# Side-chain recognition between a minibinder and a DUF3795 protein

The target was a DUF3795 domain-containing protein. Its site combined a helical face, bearing hydrophobic and basic side chains, with a stretch of polar and acidic loops.

Target sequence: MTEKTDAITVLIAPCGMNCRLCQRHKRDEKACSGCRGEDSFKMKSCITCRIKTCEKIVEGNAKYCFSCEHFPCPRLKNLDKRYRSKYGMSMIDNLKAIKSFGIIHFVRAEKQKWTCPECSEMLCVHNPQCLSCGYKWLEKLRMHPPCNPLL

Starting minibinder: NKMMIKIAVKILRILLFLMEKAYDMYDYYMKKAGGDGEAEEKAKDKYLKKIAEYDEAQEKIRKKHRKLRREERQQ

Structure prediction before any mutation:
Amino acid sequence: MTEKTDAITVLIAPCGMNCRLCQRHKRDEKACSGCRGEDSFKMKSCITCRIKTCEKIVEGNAKYCFSCEHFPCPRLKNLDKRYRSKYGMSMIDNLKAIKSFGIIHFVRAEKQKWTCPECSEMLCVHNPQCLSCGYKWLEKLRMHPPCNPLL
Amino acid sequence: NKMMIKIAVKILRILLFLMEKAYDMYDYYMKKAGGDGEAEEKAKDKYLKKIAEYDEAQEKIRKKHRKLRREERQQ
């Protein structure tokens, strides 16, 4: 087994955020290393994130919030609601998919789901249009929501 | 130029196909009755390698798009 497994999976946050889709990670310079990585170029809210710094994540063996007996907790529900409303992405759906199908399957599905169909660049969840070609992916997603959000 | 981006997109689609074939092999050994841990681990490694190749190819597409947009603004 190579370090490539860890490099691929380290960009999936304990809360279910896919950091490959994050505007701060997609920068050319001073890019965030992901929620699990070093804090050098993170927003202050990411450094102090109450989910990432939760005792069950930091001190326990829980790699993802779905391992917590209180899943989904109020903090996660609030984050999930904001991302669903503003960005069309659900942390809780991601966590359920990882739990049901495993991280290797999840990463596969994410690459297919988040590749722009017009120009093949990876989408950014924080921008409703493809950064390269302007394809309005969020509008399309909301008009044709997936039948099974876990897939 | 736009032709080079079209070629890079075609390469990405080929890599997606290869990645899916590697996943099918991993999925097969993962579900195989009686188990074959060595074959499963080898298939997993091959699949993870294809994921990395796909990521690299997609990054090349991003760089080509940015180069094209810069050149268009300079004209």

The 75-residue binder laid two helices across this site, meeting target Ile8, Ile104, Arg108 and Lys111 on the helical face and Asp28, Glu121 and Ser132 in the loops. All structures and binding outcomes described here were computed, not measured. Each variant was built on, and compared with, the best design so far, called the template.

## Variant 1

With E20D/Y26W/D55N, the template remained by far the better predicted binder. The variant could not be placed reliably. Shortening binder Glu20 may have disrupted its bonds to target Arg108 and Gln112, while neutralizing Asp55 removed the charge that paired with target Arg20 and Lys111.

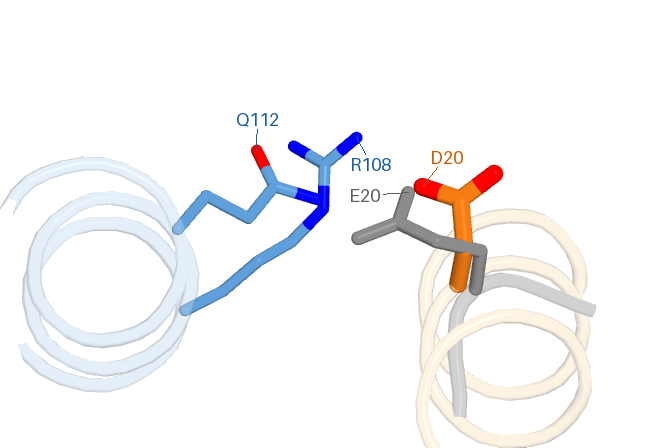
E20D overlaid on the earlier pose, with the old side chain gray, the new one orange, and target Arg108 and Gln112 blue. Throughout, dashed lines are the polar contacts of just the one model drawn; the text goes by what most predictions agree on, which may be fewer bonds.

## Variant 2

L48M/Q58N seemed to help predicted binding greatly, and this variant became the template. Binder Met48 kept hydrophobic contact with target Ile8 and Ile104, while the shorter Asn58 gave up hydrogen bonds to target Thr115 and Ser120. The binder shifted, and its Arg13 gained hydrogen bonds to target Ser120 and the Glu118 backbone, which may explain the gain.

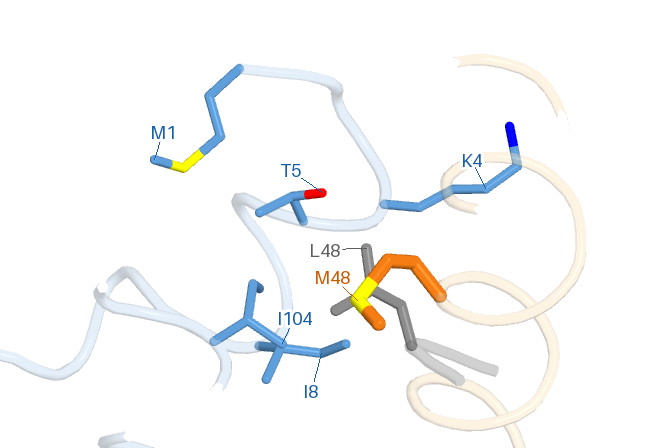
L48M beside target Thr5, Ile8 and Ile104.

## Variant 3

The sequence containing L12D/D27P/A52L was predicted to bind far more loosely, with no dependable pose. Binder Leu12, which had rested on target Ser120, became charged. Proline removed the carboxylate that binder Asp27 offered target Arg108 and probably distorted the first helix.

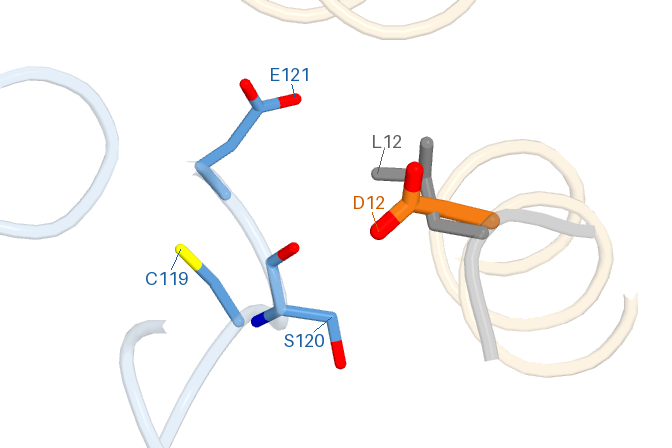
L12D near target Cys119, Ser120 and Glu121.

## Variant 4

D24L/R69T in the binder weakened modelled binding. Leucine could not keep the salt bridge from binder Asp24 to target Arg108, and the short Thr69 reached target Ser132 but no longer Cys133. Either loss could have contributed.

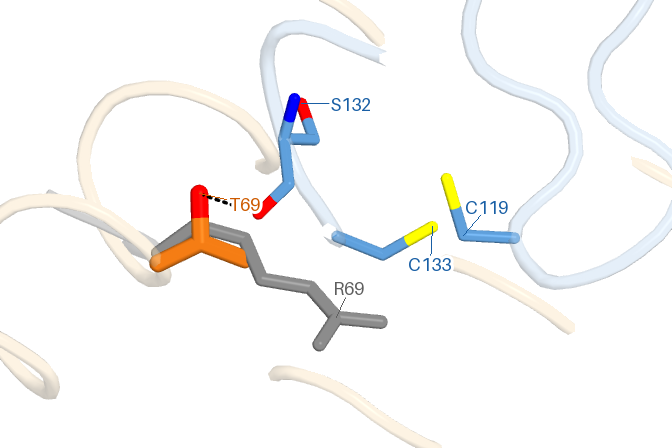
R69T beside target Ser132 and Cys133.

## Variant 5

The prediction for V9K/Y23W/D45W was a large setback. Binder Lys9 added a hydrogen bond to the target Glu118 backbone, Trp23 stayed on target Ile104 and Arg108, and Trp45 reached target Met1. Although binder Arg13 lost its bond to target Ser120, the contacts did not readily explain so large a decline.

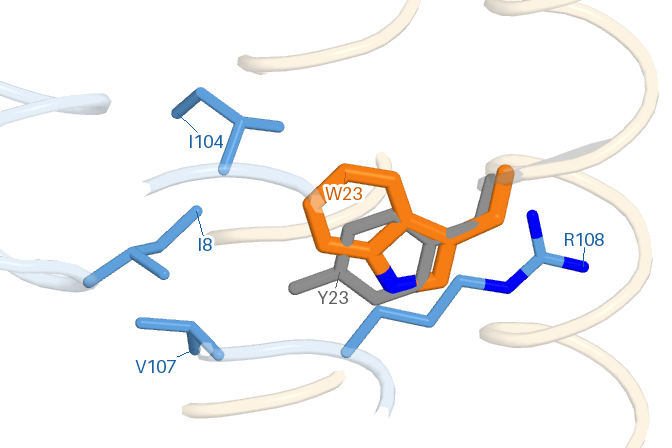
Y23W beside target Ile104, Val107 and Arg108.

## Variant 6

Following D27E/R62W, the complex was predicted to be far less stable, and its geometry was uncertain. Binder Arg62 had hydrogen-bonded to target Thr115 and the Ser120 backbone, an arrangement a rigid indole probably could not reproduce. Binder Glu27 kept the charge suited to target Arg108 but changed its reach.

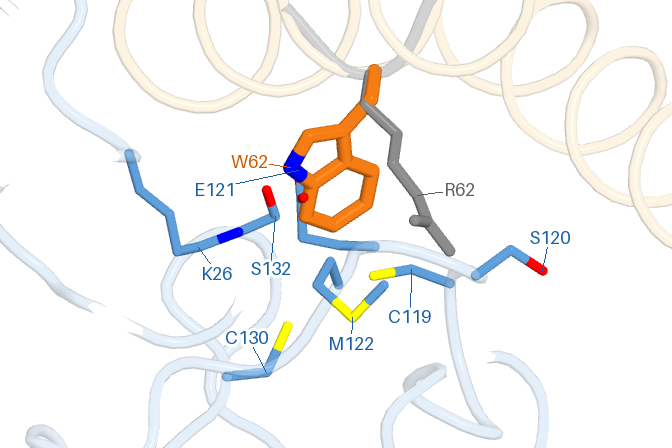
R62W overlaid on the earlier pose near target Ser120, Glu121 and Met122.

## Variant 7

Against E20Y/D27W, the template was expected to be much the better binder. No reliable pose emerged. Binder Glu20 and Asp27 had both formed salt bridges with target Arg108, and bulky neutral rings were probably poor substitutes for their charges.

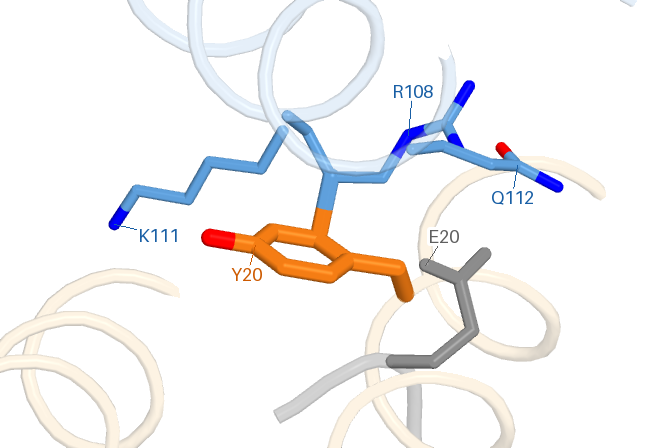
E20Y near target Arg108, Lys111 and Gln112.

## Variant 8

R13H/R62F seemed to hurt computed binding severely and left the pose unresolved. Both binder arginines had donated hydrogen bonds to the target loop backbone, at Glu118 and Ser120 respectively. Histidine may have been too short, and a phenyl ring offered no donor.

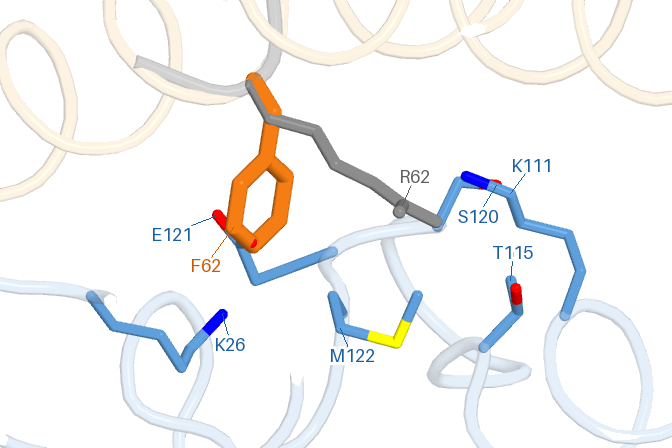
R62F overlaid on the earlier pose near target Thr115, Ser120 and Glu121.

## Variant 9

The sequence containing V9L/R62M/R66Q was modelled as binding far more loosely, without a trustworthy placement. Methionine lacked the hydrogen-bonding groups of binder Arg62, and glutamine lacked the charge that paired Arg66 with target Asp28 and Glu121. These acidic loops appeared to prefer basic partners.

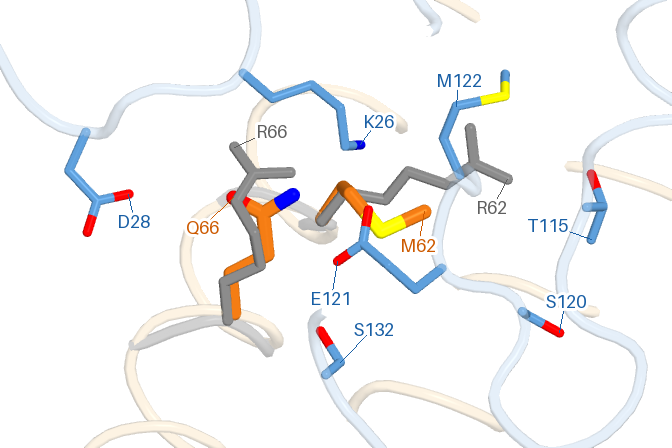
R62M/R66Q overlaid on the earlier pose near target Asp28 and Glu121.

## Variant 10

R62E/H65Y in the binder greatly weakened predicted binding. The binder took a different pose, with its Glu62 paired to target Lys81 and its residue 65 moved from target Cys119 to Cys147 and Pro149. Charge reversal beside target Glu121 plausibly disfavored the original site.

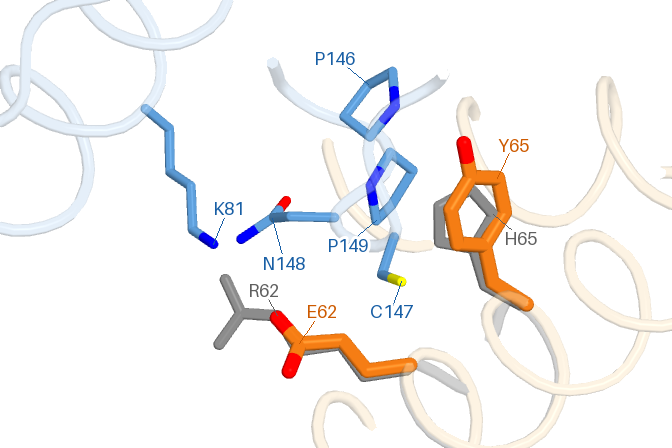
R62E/H65Y near target Lys81, Cys147 and Pro149, with the old binder overlaid on the new pose.

## Variant 11

L16P/M48N/R62L amounted to a large computed setback, with no well-defined complex. Proline threatened the first helix, binder Asn48 put a polar amide where methionine had met target Ile8 and Ile104, and Leu62 had no side-chain donor for the target loop. Their effects could not be separated.

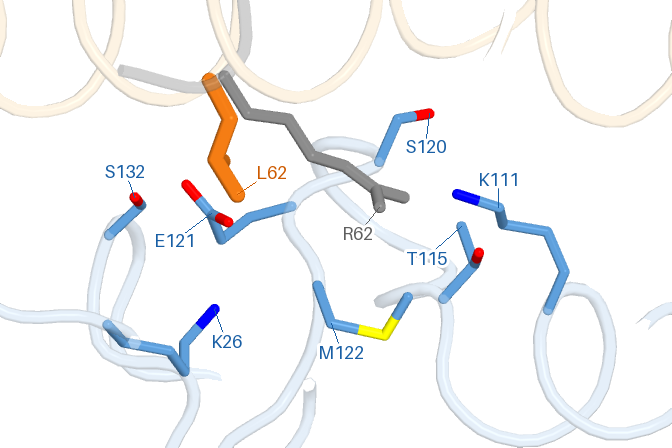
R62L overlaid on the earlier pose near target Thr115, Ser120 and Glu121.

## Variant 12

Following L16I/N58M, the modelled complex was more stable, and both swaps entered the template. Binder Ile16 gave up leucine's packing against target Lys111, and Met58 found no lasting partner. Binder Tyr23, however, gained a hydrogen bond to that lysine, so the benefit may have been indirect.

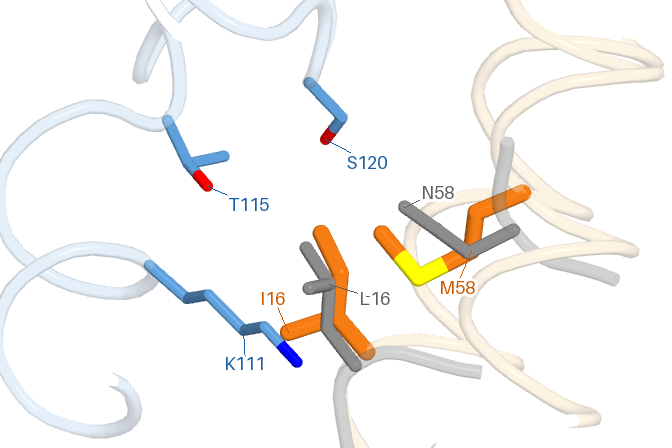
L16I/N58M near target Lys111, Thr115 and Ser120.

## Variant 13

With M48L/K49G/H65A, the template was outperformed in predicted binding, and all three swaps were carried forward. The restored binder Leu48 lay against target Lys4, Thr5 and Ile104, while Gly49 and Ala65 shed packing on target Lys4 and Cys119. Binder Arg69 gained a hydrogen bond to target Ser132, perhaps because its smaller neighbor left room.

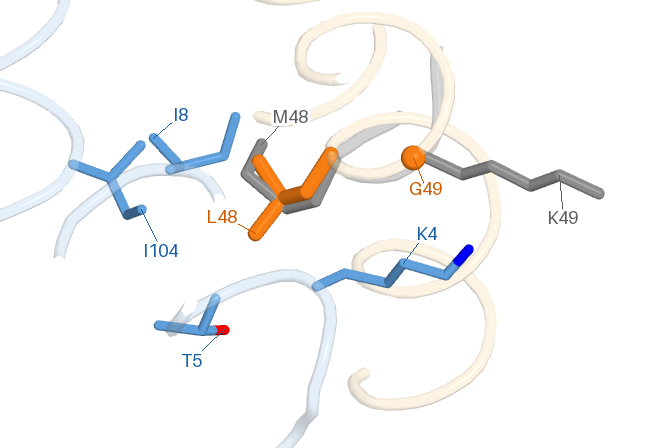
M48L/K49G beside target Lys4, Thr5 and Ile104.

## Variant 14

Y26F/D36N/D45E seemed neutral for predicted binding, and the template was kept. Binder Phe26 covered target Ile104 as tyrosine had, suggesting that the hydroxyl was dispensable. Binder residue 36 stayed off the interface, and Glu45 reached target Lys4 without net benefit.

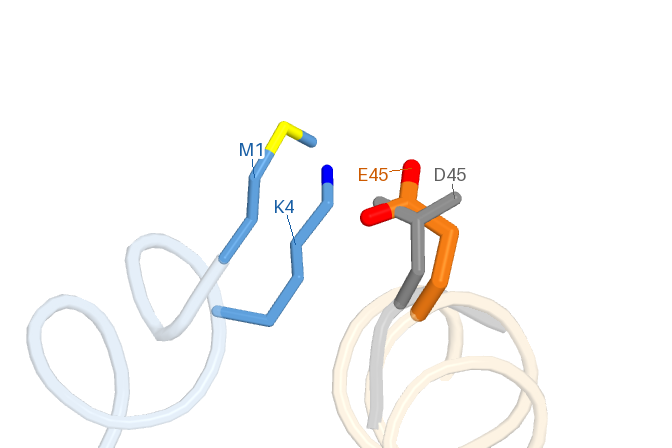
D45E beside target Met1 and Lys4.

## Variant 15

The sequence containing R66E/R73N was predicted to bind far more loosely. Binder Arg66 had paired with target Asp28 and Glu121, which would probably repel a glutamate, whereas Arg73 had only grazed target Ser132. Neither replacement held a contact, and the binder shifted, losing the bond from its Tyr23 to target Lys111.

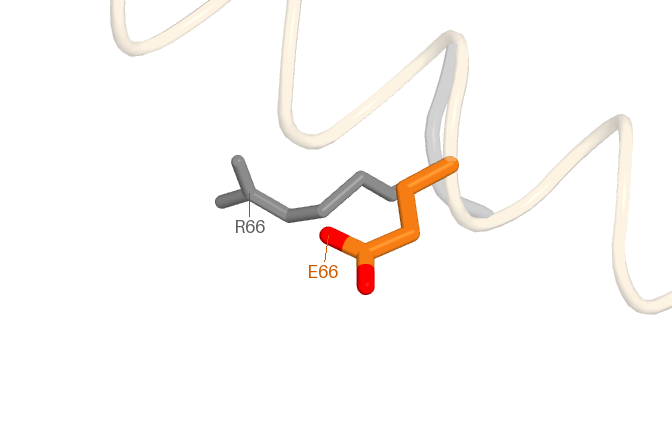
R66E, with the old binder overlaid on the new pose and no target residue close enough to draw.

## Variant 16

Y23W/K63N in the binder weakened computed binding. Binder Trp23 added packing on target Val107 but lacked tyrosine's hydrogen bond to target Lys111, while residue 63 remained peripheral. Tryptophan had also featured in a setback before that bond existed, so its bulk may have mattered too.

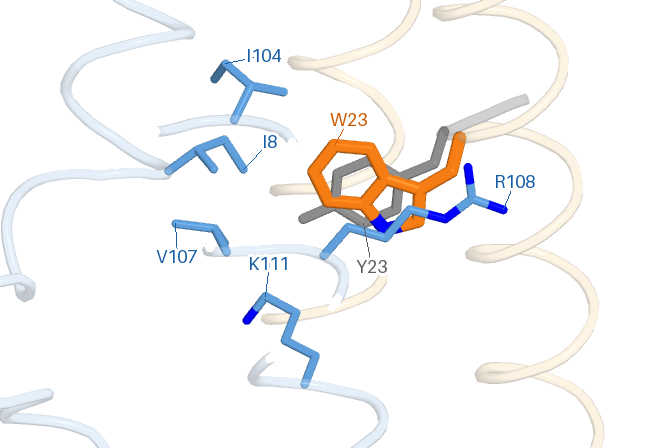
Y23W beside target Ile104, Val107 and Lys111.

## Variant 17

M19Q/R62L/R69A was, in sum, a predicted setback. Binder Gln19 hydrogen-bonded to target Lys111, but Tyr23 ceased to. Binder Leu62 touched target Glu121 without arginine's salt bridge, and Ala69 lost target Ser132 and Cys133. A poorer hold on the loops was a likely cause.

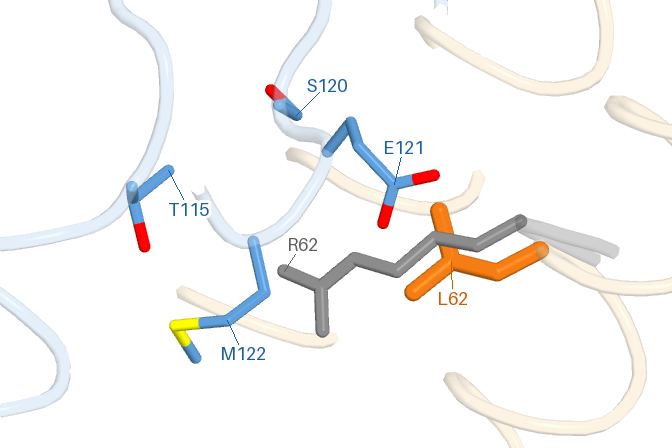
R62L beside target Ser120, Glu121 and Met122.

## Variant 18

Following A8L/A65T, the modelled complex was about equally stable, and the template stood. Binder residue 8 stayed clear of the target and residue 65 still only brushed target Ser132, consistent with tolerance at the margins.

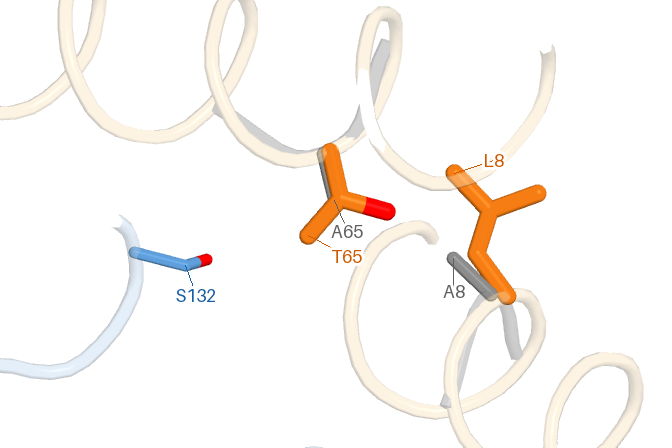
A8L/A65T, shown with target Ser132.

## Variant 19

Against K44Y/G49Y/R69G, the template remained much the better predicted binder. The variant had no convincing pose. The tyrosines may have crowded target Lys4 and Thr5, while glycine removed the binder side chain that bonded to target Ser132 and could have loosened the second helix.

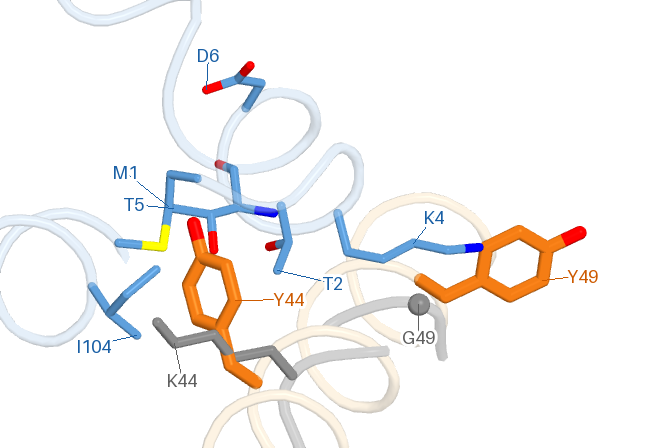
K44Y/G49Y overlaid on the earlier pose near target Lys4 and Thr5.

## What the target favored

The best design was variant 13, which differed from the start by L16I/K49G/Q58M/H65A and was predicted to bind far better, with a confidently modelled interface.

Final sequence: NKMMIKIAVKILRILIFLMEKAYDMYDYYMKKAGGDGEAEEKAKDKYLGKIAEYDEAMEKIRKKARKLRREERQQ

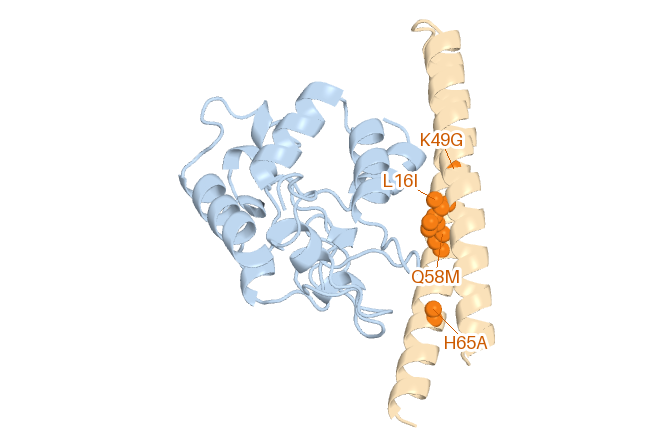
The final complex, with the target pale blue, the binder pale orange and side chains changed from the start as orange spheres.

On the helical face, the predictions favored acidic binder residues: Glu20, Asp24 and Asp27 around target Arg108, and Asp55 against target Arg20 and Lys111. Beside these they favored hydrophobic cover for target Ile8 and Ile104, supplied by binder Ile51, leucine or methionine at 48, tyrosine or phenylalanine at 26, and Tyr23, which also bonded to target Lys111.

At the loops, they favored long, basic hydrogen-bond donors. Binder Arg13 and Arg62 engaged the target backbone, Arg62, Arg66 and Arg70 paired with target Glu121 or Asp28, and Arg69 reached target Ser132. Small side chains sufficed at binder positions 49 and 65.

Because swaps always came in groups, individual roles remained inferences. Taken together, the predictions argued against neutralizing or reversing the binder's paired charges, replacing its Arg62, putting tryptophan at 23, or introducing proline into its first helix.